# Side-chain swaps in a minibinder against an actinomycete ester cyclase

The starting design was a 71-residue helical minibinder, modelled against an ester cyclase from Actinomycetes. All structures here were computed, and every outcome is a prediction drawn from the modelled interface rather than a measurement.

Target sequence: MSGPAEAVSTRNAEVVRRYLRVFETRNVAELVAEDVLVHGATSHVRGRHHPEQAVLTPGLSNCRVQVDDFFAAADRVSVACTLTYTHDRSGKDLTMSGLKSYRLHDGRVVEFWGETDLYGMLRQAGLLPEQIPSF

Starting binder: MTEEELKDVLEEFRKGASSGLKKVVEKYGDKPEVYKFAAKLFLKNFFGIEVEEISEEDAREVANRVSATFF

In silico complex, binder last:
């Protein structure tokens, strides 16, 4: 650590690395502000109960996260990751890539932006018809 | 579904997939036709995919997965 700004970004990085494991640890309340603002791929919501519900992943099991790239500076952390889980209904392993950005305050996530390969996940689960271009 | 009901569903959807699905189900019921409509709408709106037929089981899963927030 070479100064207060680097100490903050190092702590913020540790919080997010712990958060990437919440599918296993379920400790969202330790890491995320009660009034967190979530900008998800298809939904924009406020409140910690949203990520608390999301980590339960009904119908998916053995959820694990691989970090592909990671950057922290100031109050921001950015992550490129690949999630893998078992789709209980089909027995297939599914993968879903994601780009995540986190804003932190006082050691907790207060705002989140996420883009995920939801299309790819649905295709792997056998939930999509043959791809047909649309306008 | 009536024209008025369709307008209501589209308005709730514009507020967000998670919130919209919850409100539409609360308003019109936990019924196969509601989930089939939601799944078709989500596939078209987010992925540009038109579907004519979808089973209730697939529709429920599609609707719930698309409305879910990960992280």
């Amino acid at each position: 650590m070479s100064g207060p700004a680097e100490a903050v970004s190092t702590r913020n990085a540790e919080v997010v690395r712990r958060y990437l494991r919440v599918f296993e640890t379920r400790n969202v309340a330790e890491l995320v502000a009660e009034d967190v603002l979530v900008h998800g791929a298809t939904s924009h919501v406020r409140g910690r109960h949203h990520p608390e519900q999301a980590v339960l992943t009904p119908g998916l099991s053995n959820c694990r996260v691989q970090v592909d790239d990671f950057f922290a500076a100031a109050d921001r952390v950015s992550v490129a990751c690949t999630l893998t889980y078992t789709h209980d209904r089909s027995g297939k392993d599914l993968t879903m890539s994601g780009l995540k950005s986190y804003r932190l305050h006082d050691g907790r996530v207060v705002e989140f932006w996420g883009e995920t390969d939801l299309y790819g996940m649905l295709r792997q689960a056998g939930l999509l018809p043959e791809q047909i271009p649309s306008f | 579904m009536t024209e008025e009901e369709l307008k209501d569903v589209l308005e709730e959807f514009r507020k967000g997939a998670s919130s919209g699905l919850k409100k539409v189900v609360e308003k019109y019921g936990d019924k196969p036709e509601v989930y089939k409509f939601a799944a078709k709408l989500f596939l078209k709106n987010f992925f540009g995919i038109e579907v004519e037929e979808i089973s209730e089981e697939d529709a429920r899963e599609v609707a719930n997965r698309v409305s879910a927030t990960f992280f």

The binder's helix 4 ran along target His87, Arg89 and Leu127, with binder Glu57, Asp58 and Glu61 forming salt bridges to the arginine. Binder Phe47 and Ile49 covered a hydrophobic patch around target Tyr119, while helix 2 met target Thr42 and Ser43. At the binder's C-terminus, Phe71 nestled among target Tyr19, Phe23, Leu83 and Phe112. This design served as the first lead.

## Ala17Ile and Phe71Val

Swapping Ala17Ile in helix 2 and Phe71Val in the tail weakened the modelled interaction. Ile17 only grazed target Thr42, where alanine had packed. Val71 kept target Tyr19 and Phe23 and gained Val55 and a backbone hydrogen bond to Lys100, but lost Leu83 and Phe112. The short side chain may have underfilled this pocket, although either swap could have contributed.

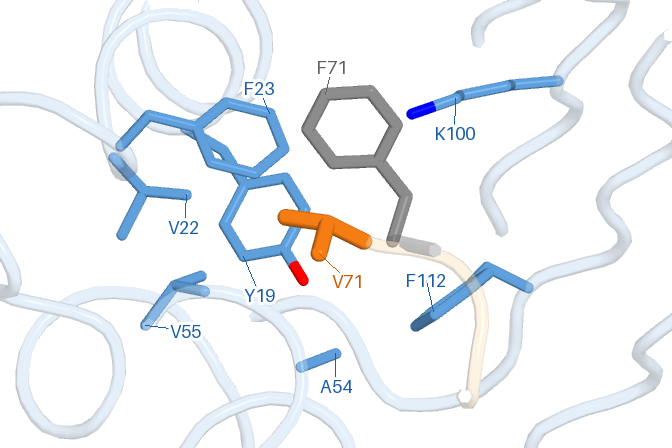
Phe71Val near target Tyr19, Phe23 and Phe112, with the old side chain gray, the new one orange and target residues blue. Each close-up shows one of several predicted models, with close polar atoms joined by dashes; the discussion ignores those that don't recur across predictions.

## Asp58Asn and Glu61Asp

Asp58Asn with Glu61Asp, both in helix 4, brought a large predicted loss. Both original acids had paired with target Arg89, and Glu61 had also hydrogen-bonded to His87. Removing one charge and shortening the other side chain may have strained that network, but the variant gave no reliable pose to inspect.

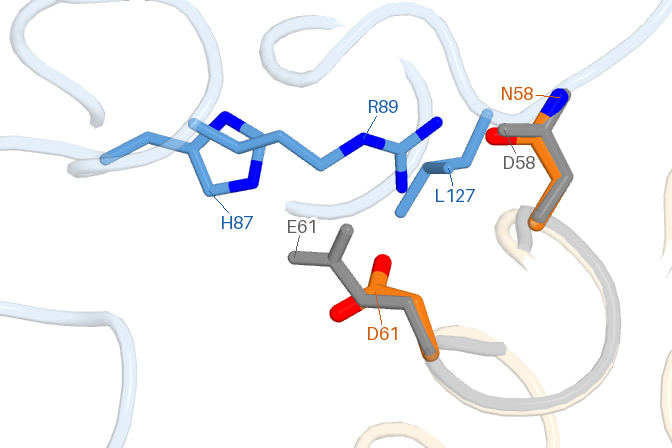
Asp58Asn and Glu61Asp laid onto the earlier design's pose, beside target His87, Arg89 and Leu127.

## Asp58Ile and Phe70Leu

Asp58Ile and the tail swap Phe70Leu were together expected to reduce affinity sharply. Isoleucine could not replace the salt bridge to target Arg89. Phe70 had bonded to target Lys100 through its backbone, which leucine could in principle also do. The binder's placement became uncertain, leaving the cause unresolved.

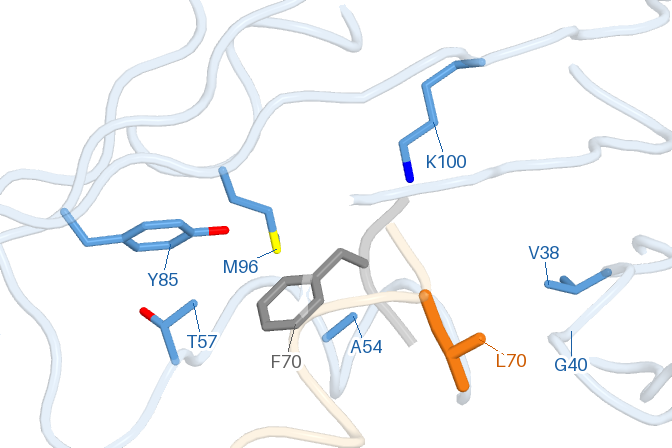
Phe70Leu with target Val38, Gly40, Met96 and Lys100.

## Phe47Ala and Phe71Met

Combining Phe47Ala in helix 3 with Phe71Met was computed to be strongly unfavorable. No dependable pose emerged. Both swaps removed rings from hydrophobic sites, and alanine in particular offered little to cover target Leu118, Tyr119 and Leu122, where Phe47 had rested.

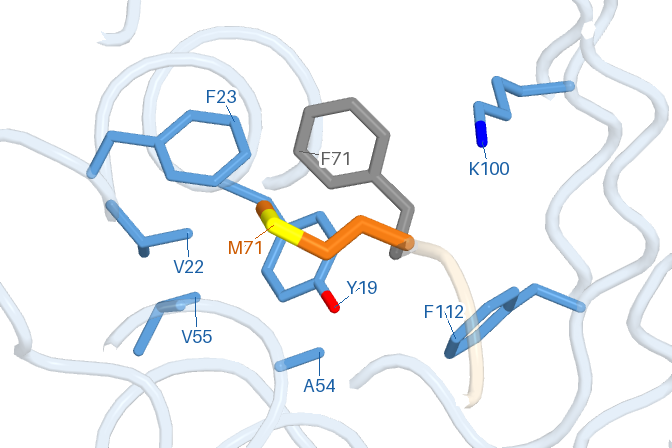
Phe71Met among target Tyr19, Phe23 and Phe112.

## Ala17Val and Arg65Met

Ala17Val and Arg65Met were predicted to stabilize the complex, and this design became the current lead. In helix 4, Arg65 had hydrogen-bonded to the backbone of target Pro58 while lying against Leu60, Met121 and Leu122. Met65 gave up that bond and packed on target Met121, Leu122, Ala125 and Leu127, nonpolar surroundings that plausibly suited an uncharged chain.

Val17 made no lasting target contact. The pose also shifted, bringing binder Asn64 onto target Pro58 and binder Thr69 onto Leu118, so neither swap could take sole credit.

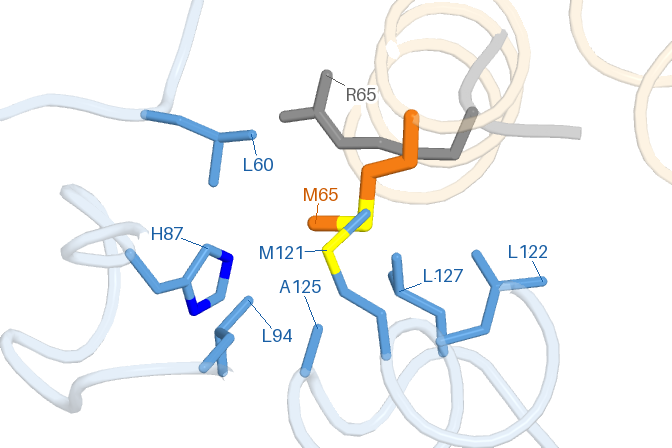
Arg65Met beside target Met121, Leu122, Ala125 and Leu127.

## Ala68Ser and Phe71Ile

With Ala68Ser in helix 4 and Phe71Ile, the modelled interaction got weaker. Serine, like alanine, merely brushed the target. In the current lead, Phe71 reached target Leu20, Val65 and Leu83. Ile71 lost these and leaned toward Pro51 and Ala54, keeping Tyr19 and Phe23. Altered pocket packing or the added hydroxyl could have been responsible.

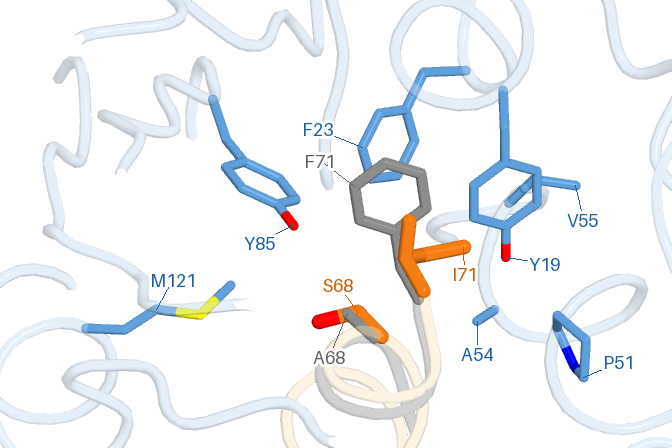
Ala68Ser and Phe71Ile with target Tyr19, Phe23, Ala54 and Tyr85.

## Phe47Leu and Asp58Asn

Phe47Leu plus Asp58Asn gave a predicted loss. Leu47 retained target Tyr119 but not Leu118 or Leu122, suggesting that the patch needed a broader side chain. Asn58 still reached target Arg89, though with a neutral hydrogen bond in place of a salt bridge.

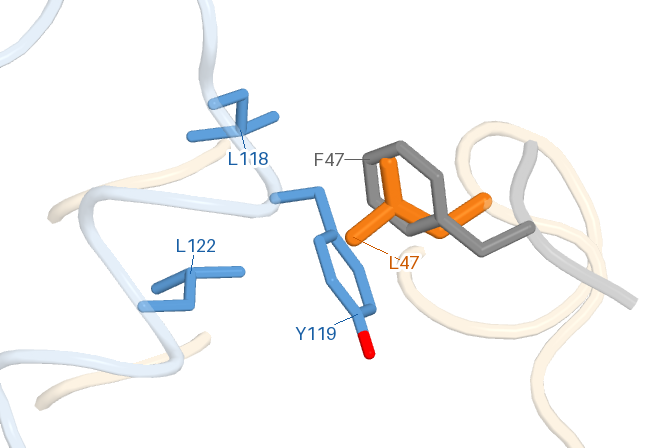
Phe47Leu against target Leu118, Tyr119 and Leu122.

## Phe47Leu and Phe71Leu

Pairing Phe47Leu with Phe71Leu was expected to reduce affinity. Leu47 again held only target Tyr119. Leu71 lay against target Phe23, Pro51, Ala54 and Val55, away from Tyr19 and Leu83. Leucine preserved hydrophobicity at both sites, but apparently not the reach of the rings.

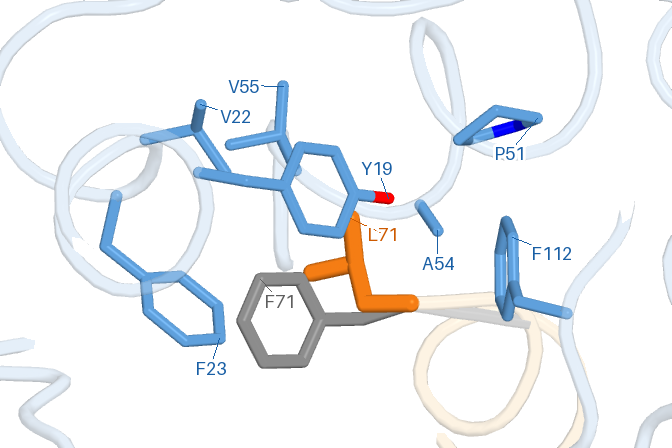
Phe71Leu near target Tyr19, Phe23, Pro51 and Val55.

## Lys22Ile and Phe46Met

Lys22Ile in helix 2 and Phe46Met in helix 3 produced a predicted gain, and both were carried into the new lead. Ile22 packed on target His49, which lysine had scarcely touched. Met46 kept the ring's contact with target Thr42 and added Leu118, perhaps because a flexible chain fitted between them more easily. Either added contact might have helped.

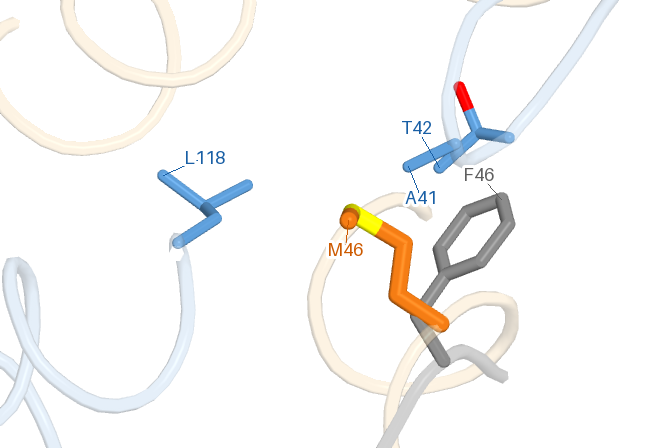
Phe46Met with target Ala41, Thr42 and Leu118.

## Ala68Leu and Phe70Leu

Ala68Leu with Phe70Leu was predicted to destabilize the complex greatly. Alanine had hardly met the target, whereas Leu68 pushed in against target Phe23, Leu83, Met96 and Met121. Leu70 kept target Val38, Val45 and His50 but lost Gly40. Binder Met46, Met65 and Thr69 also lost packing partners. Leu68 may have crowded the pocket used by binder Phe71, though Phe70Leu had now appeared in two large predicted losses.

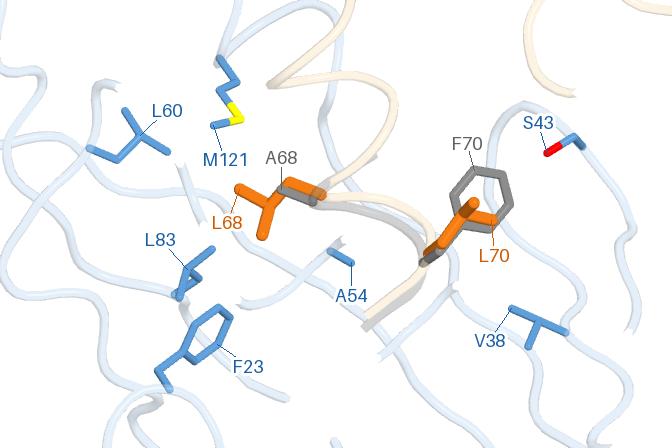
Ala68Leu and Phe70Leu with target Phe23, Val38, Leu83 and Met121.

## Gly29Pro and Lys44Leu

The modelled interaction got stronger with Gly29Pro in a loop and Lys44Leu in helix 3, making this the current lead. Neither position steadily touched the target before or after. Elsewhere, binder Ser18 and Ser19 gained hydrogen bonds to target Ser43, while binder Met46 left Leu118. Proline may have stiffened the loop, or leucine steadied the helix, but direct contacts did not explain the result.

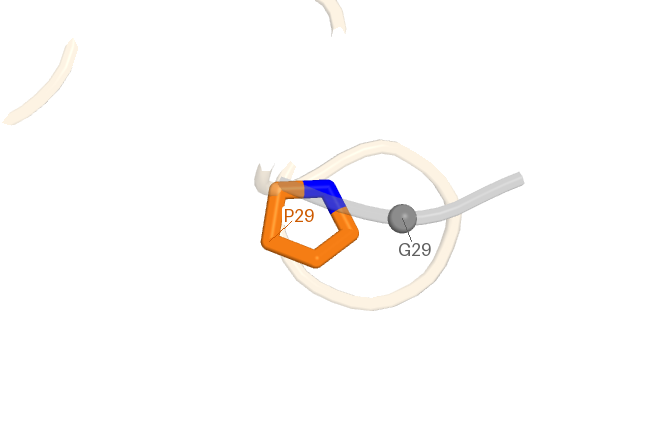
Gly29Pro, with the old binder laid onto the new pose and no target residue close enough to draw.

## Glu26Lys and Phe71Pro

Glu26Lys in helix 2 and Phe71Pro were computed to be highly unfavorable. Lysine lost the glutamate's hydrogen bond to target Gln53. Pro71 packed only on target Phe23 and Ala54, abandoning most of the pocket and the backbone bond to Lys100. Its small, constrained ring probably served poorly as an anchor.

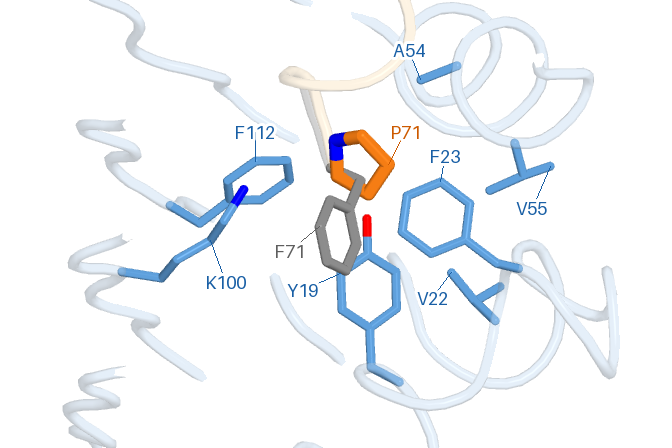
Phe71Pro near target Tyr19, Phe23, Ala54 and Lys100.

## Ser19Leu and Glu61Leu

Ser19Leu in helix 2, together with Glu61Leu, was predicted to destabilize the complex. Leu19 packed on target Ser43 and Val45 but lost the hydrogen bonds to Ser43. Leu61 added packing on target Gly59 and Leu60 while surrendering the His87 hydrogen bond and Arg89 salt bridge. The extra nonpolar contact seemingly did not repay the lost polar pairings.

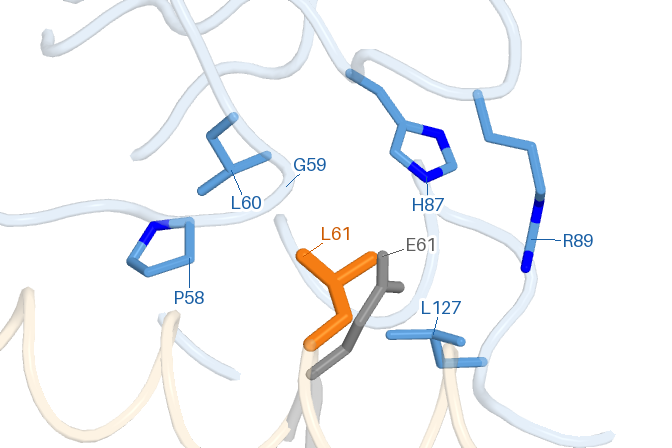
Glu61Leu beside target Leu60, His87, Arg89 and Leu127.

## Asn64Leu and Ser67Asn

The helix 4 swaps Asn64Leu and Ser67Asn left predicted affinity about the same, and the current lead stayed. Leu64 extended its packing from target Pro58 to Thr57 and Leu60, and Asn67 bonded to the backbone of target Gln53, which serine had only skimmed. These additions may have been offset in the tail region, where binder Thr69 lost its bond to target Lys100 and binder Phe70 left Val38.

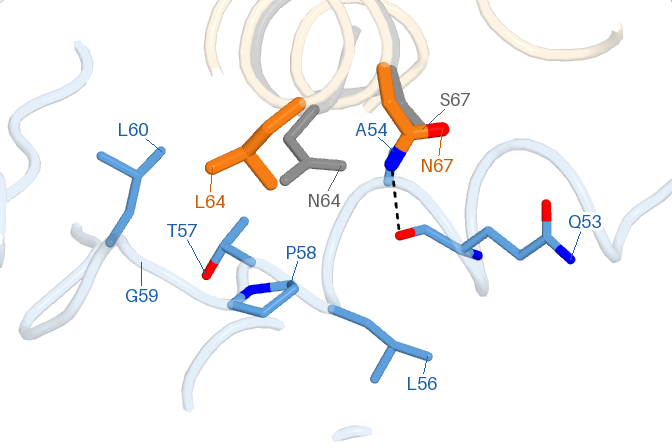
Asn64Leu and Ser67Asn along target Gln53, Thr57, Pro58 and Leu60.

## Phe70Val and Phe71Ile

Phe70Val with Phe71Ile was computed to be roughly neutral and was not kept. Position 70 exchanged target Val38 for His50. Ile71 packed on fewer pocket residues but held target Tyr19 and Phe23, and its backbone bonded to Tyr102 as well as Lys100. That bond and new helix 4 packing may have compensated. In this setting, the tail did not require aromatic rings.

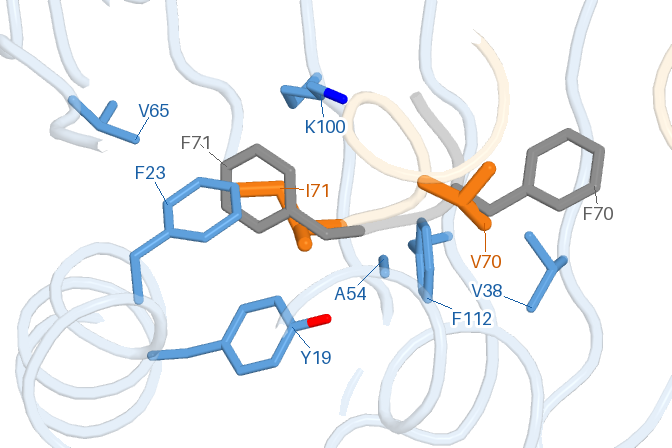
Phe70Val and Phe71Ile with target Tyr19, Phe23, Val38 and Lys100.

## Asp58Ser and Glu61Asp

Asp58Ser and Glu61Asp made no clear difference to the modelled interaction, so the current lead remained. Ser58 hydrogen-bonded to target Arg89 instead of forming a salt bridge, and binder Glu57 lost its bridge too. Asp61, however, preserved the glutamate's interactions with target His87, Arg89 and Leu127. The shorter acid could thus work, and its earlier large predicted loss probably depended on Asp58Asn or the older background.

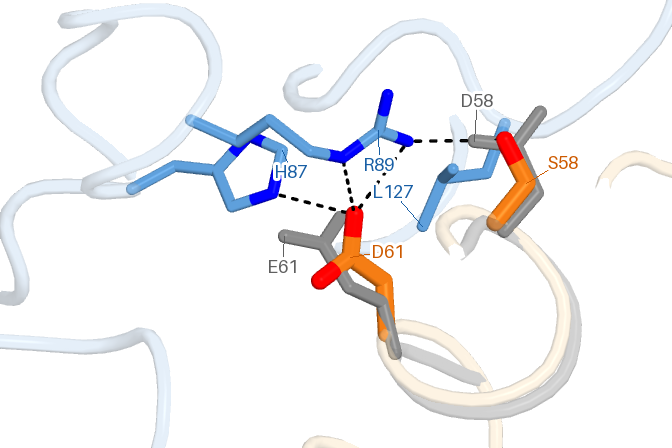
Asp58Ser and Glu61Asp facing target His87, Arg89 and Leu127.

## Glu26Gln and Phe71Met

Predicted affinity was essentially unchanged by Glu26Gln and Phe71Met, which were not retained. Gln26 kept the hydrogen bond to target Gln53, suggesting that charge was unnecessary there. Met71 lost target Leu83 and the Lys100 bond, among other contacts, but packed on Tyr19, Phe23 and Ala54 and made backbone bonds to Tyr19 and Tyr102. This tolerance pointed toward Phe47Ala as the cause of the earlier large predicted loss, although the backgrounds differed.

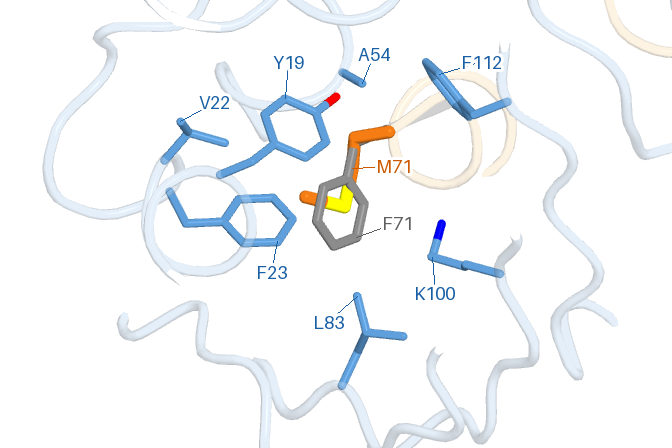
Phe71Met with target Tyr19, Phe23, Ala54 and Leu83.

## The resulting design and what the target favors

The best design carried Ala17Val, Lys22Ile, Gly29Pro, Lys44Leu, Phe46Met and Arg65Met. It showed a large predicted gain over the start and a confidently modelled interface.

Final binder: MTEEELKDVLEEFRKGVSSGLIKVVEKYPDKPEVYKFAAKLFLLNMFGIEVEEISEEDAREVANMVSATFF

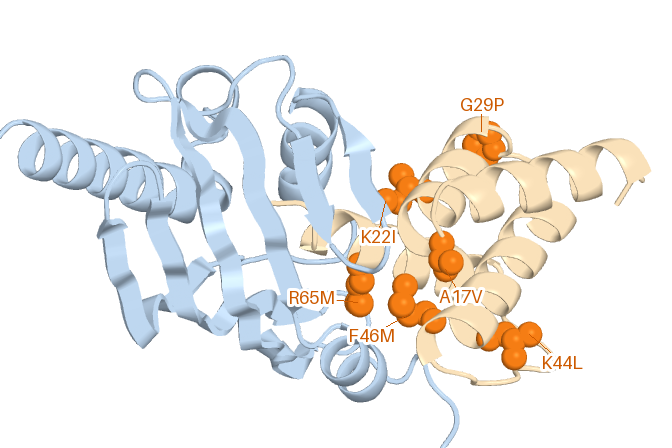
The whole final complex, with the target pale blue, the binder pale orange and side chains that differ from the start as orange spheres.

Because swaps came in pairs, preferences at single positions remain inferences. The predictions favor broad hydrophobic coverage of the target surface from Leu118 to Pro129, supplied by binder Phe47, Ile49 and Met65, with Met46 against neighboring Ala41 and Thr42. Binder position 71 needs a sizeable nonpolar side chain against target Tyr19 and Phe23. Phenylalanine filled that pocket most fully, while methionine and isoleucine were tolerated in some combinations.

At the polar sites, the predictions favor an acid at binder position 61 for target His87 and Arg89, supported by aspartate or possibly serine at 58. They also favor binder Ser18 and Ser19 beside target Ser43, and glutamate or glutamine at 26 for target Gln53.

The swaps to avoid, each seen only in designs with predicted losses, are smaller side chains at binder position 47, leucine at 19, 61, 68 or 70, asparagine or isoleucine at 58, serine at 68, lysine at 26, and valine, leucine or proline at 71. Added hydrophobic contact was favored mainly where it left the existing anchors in place.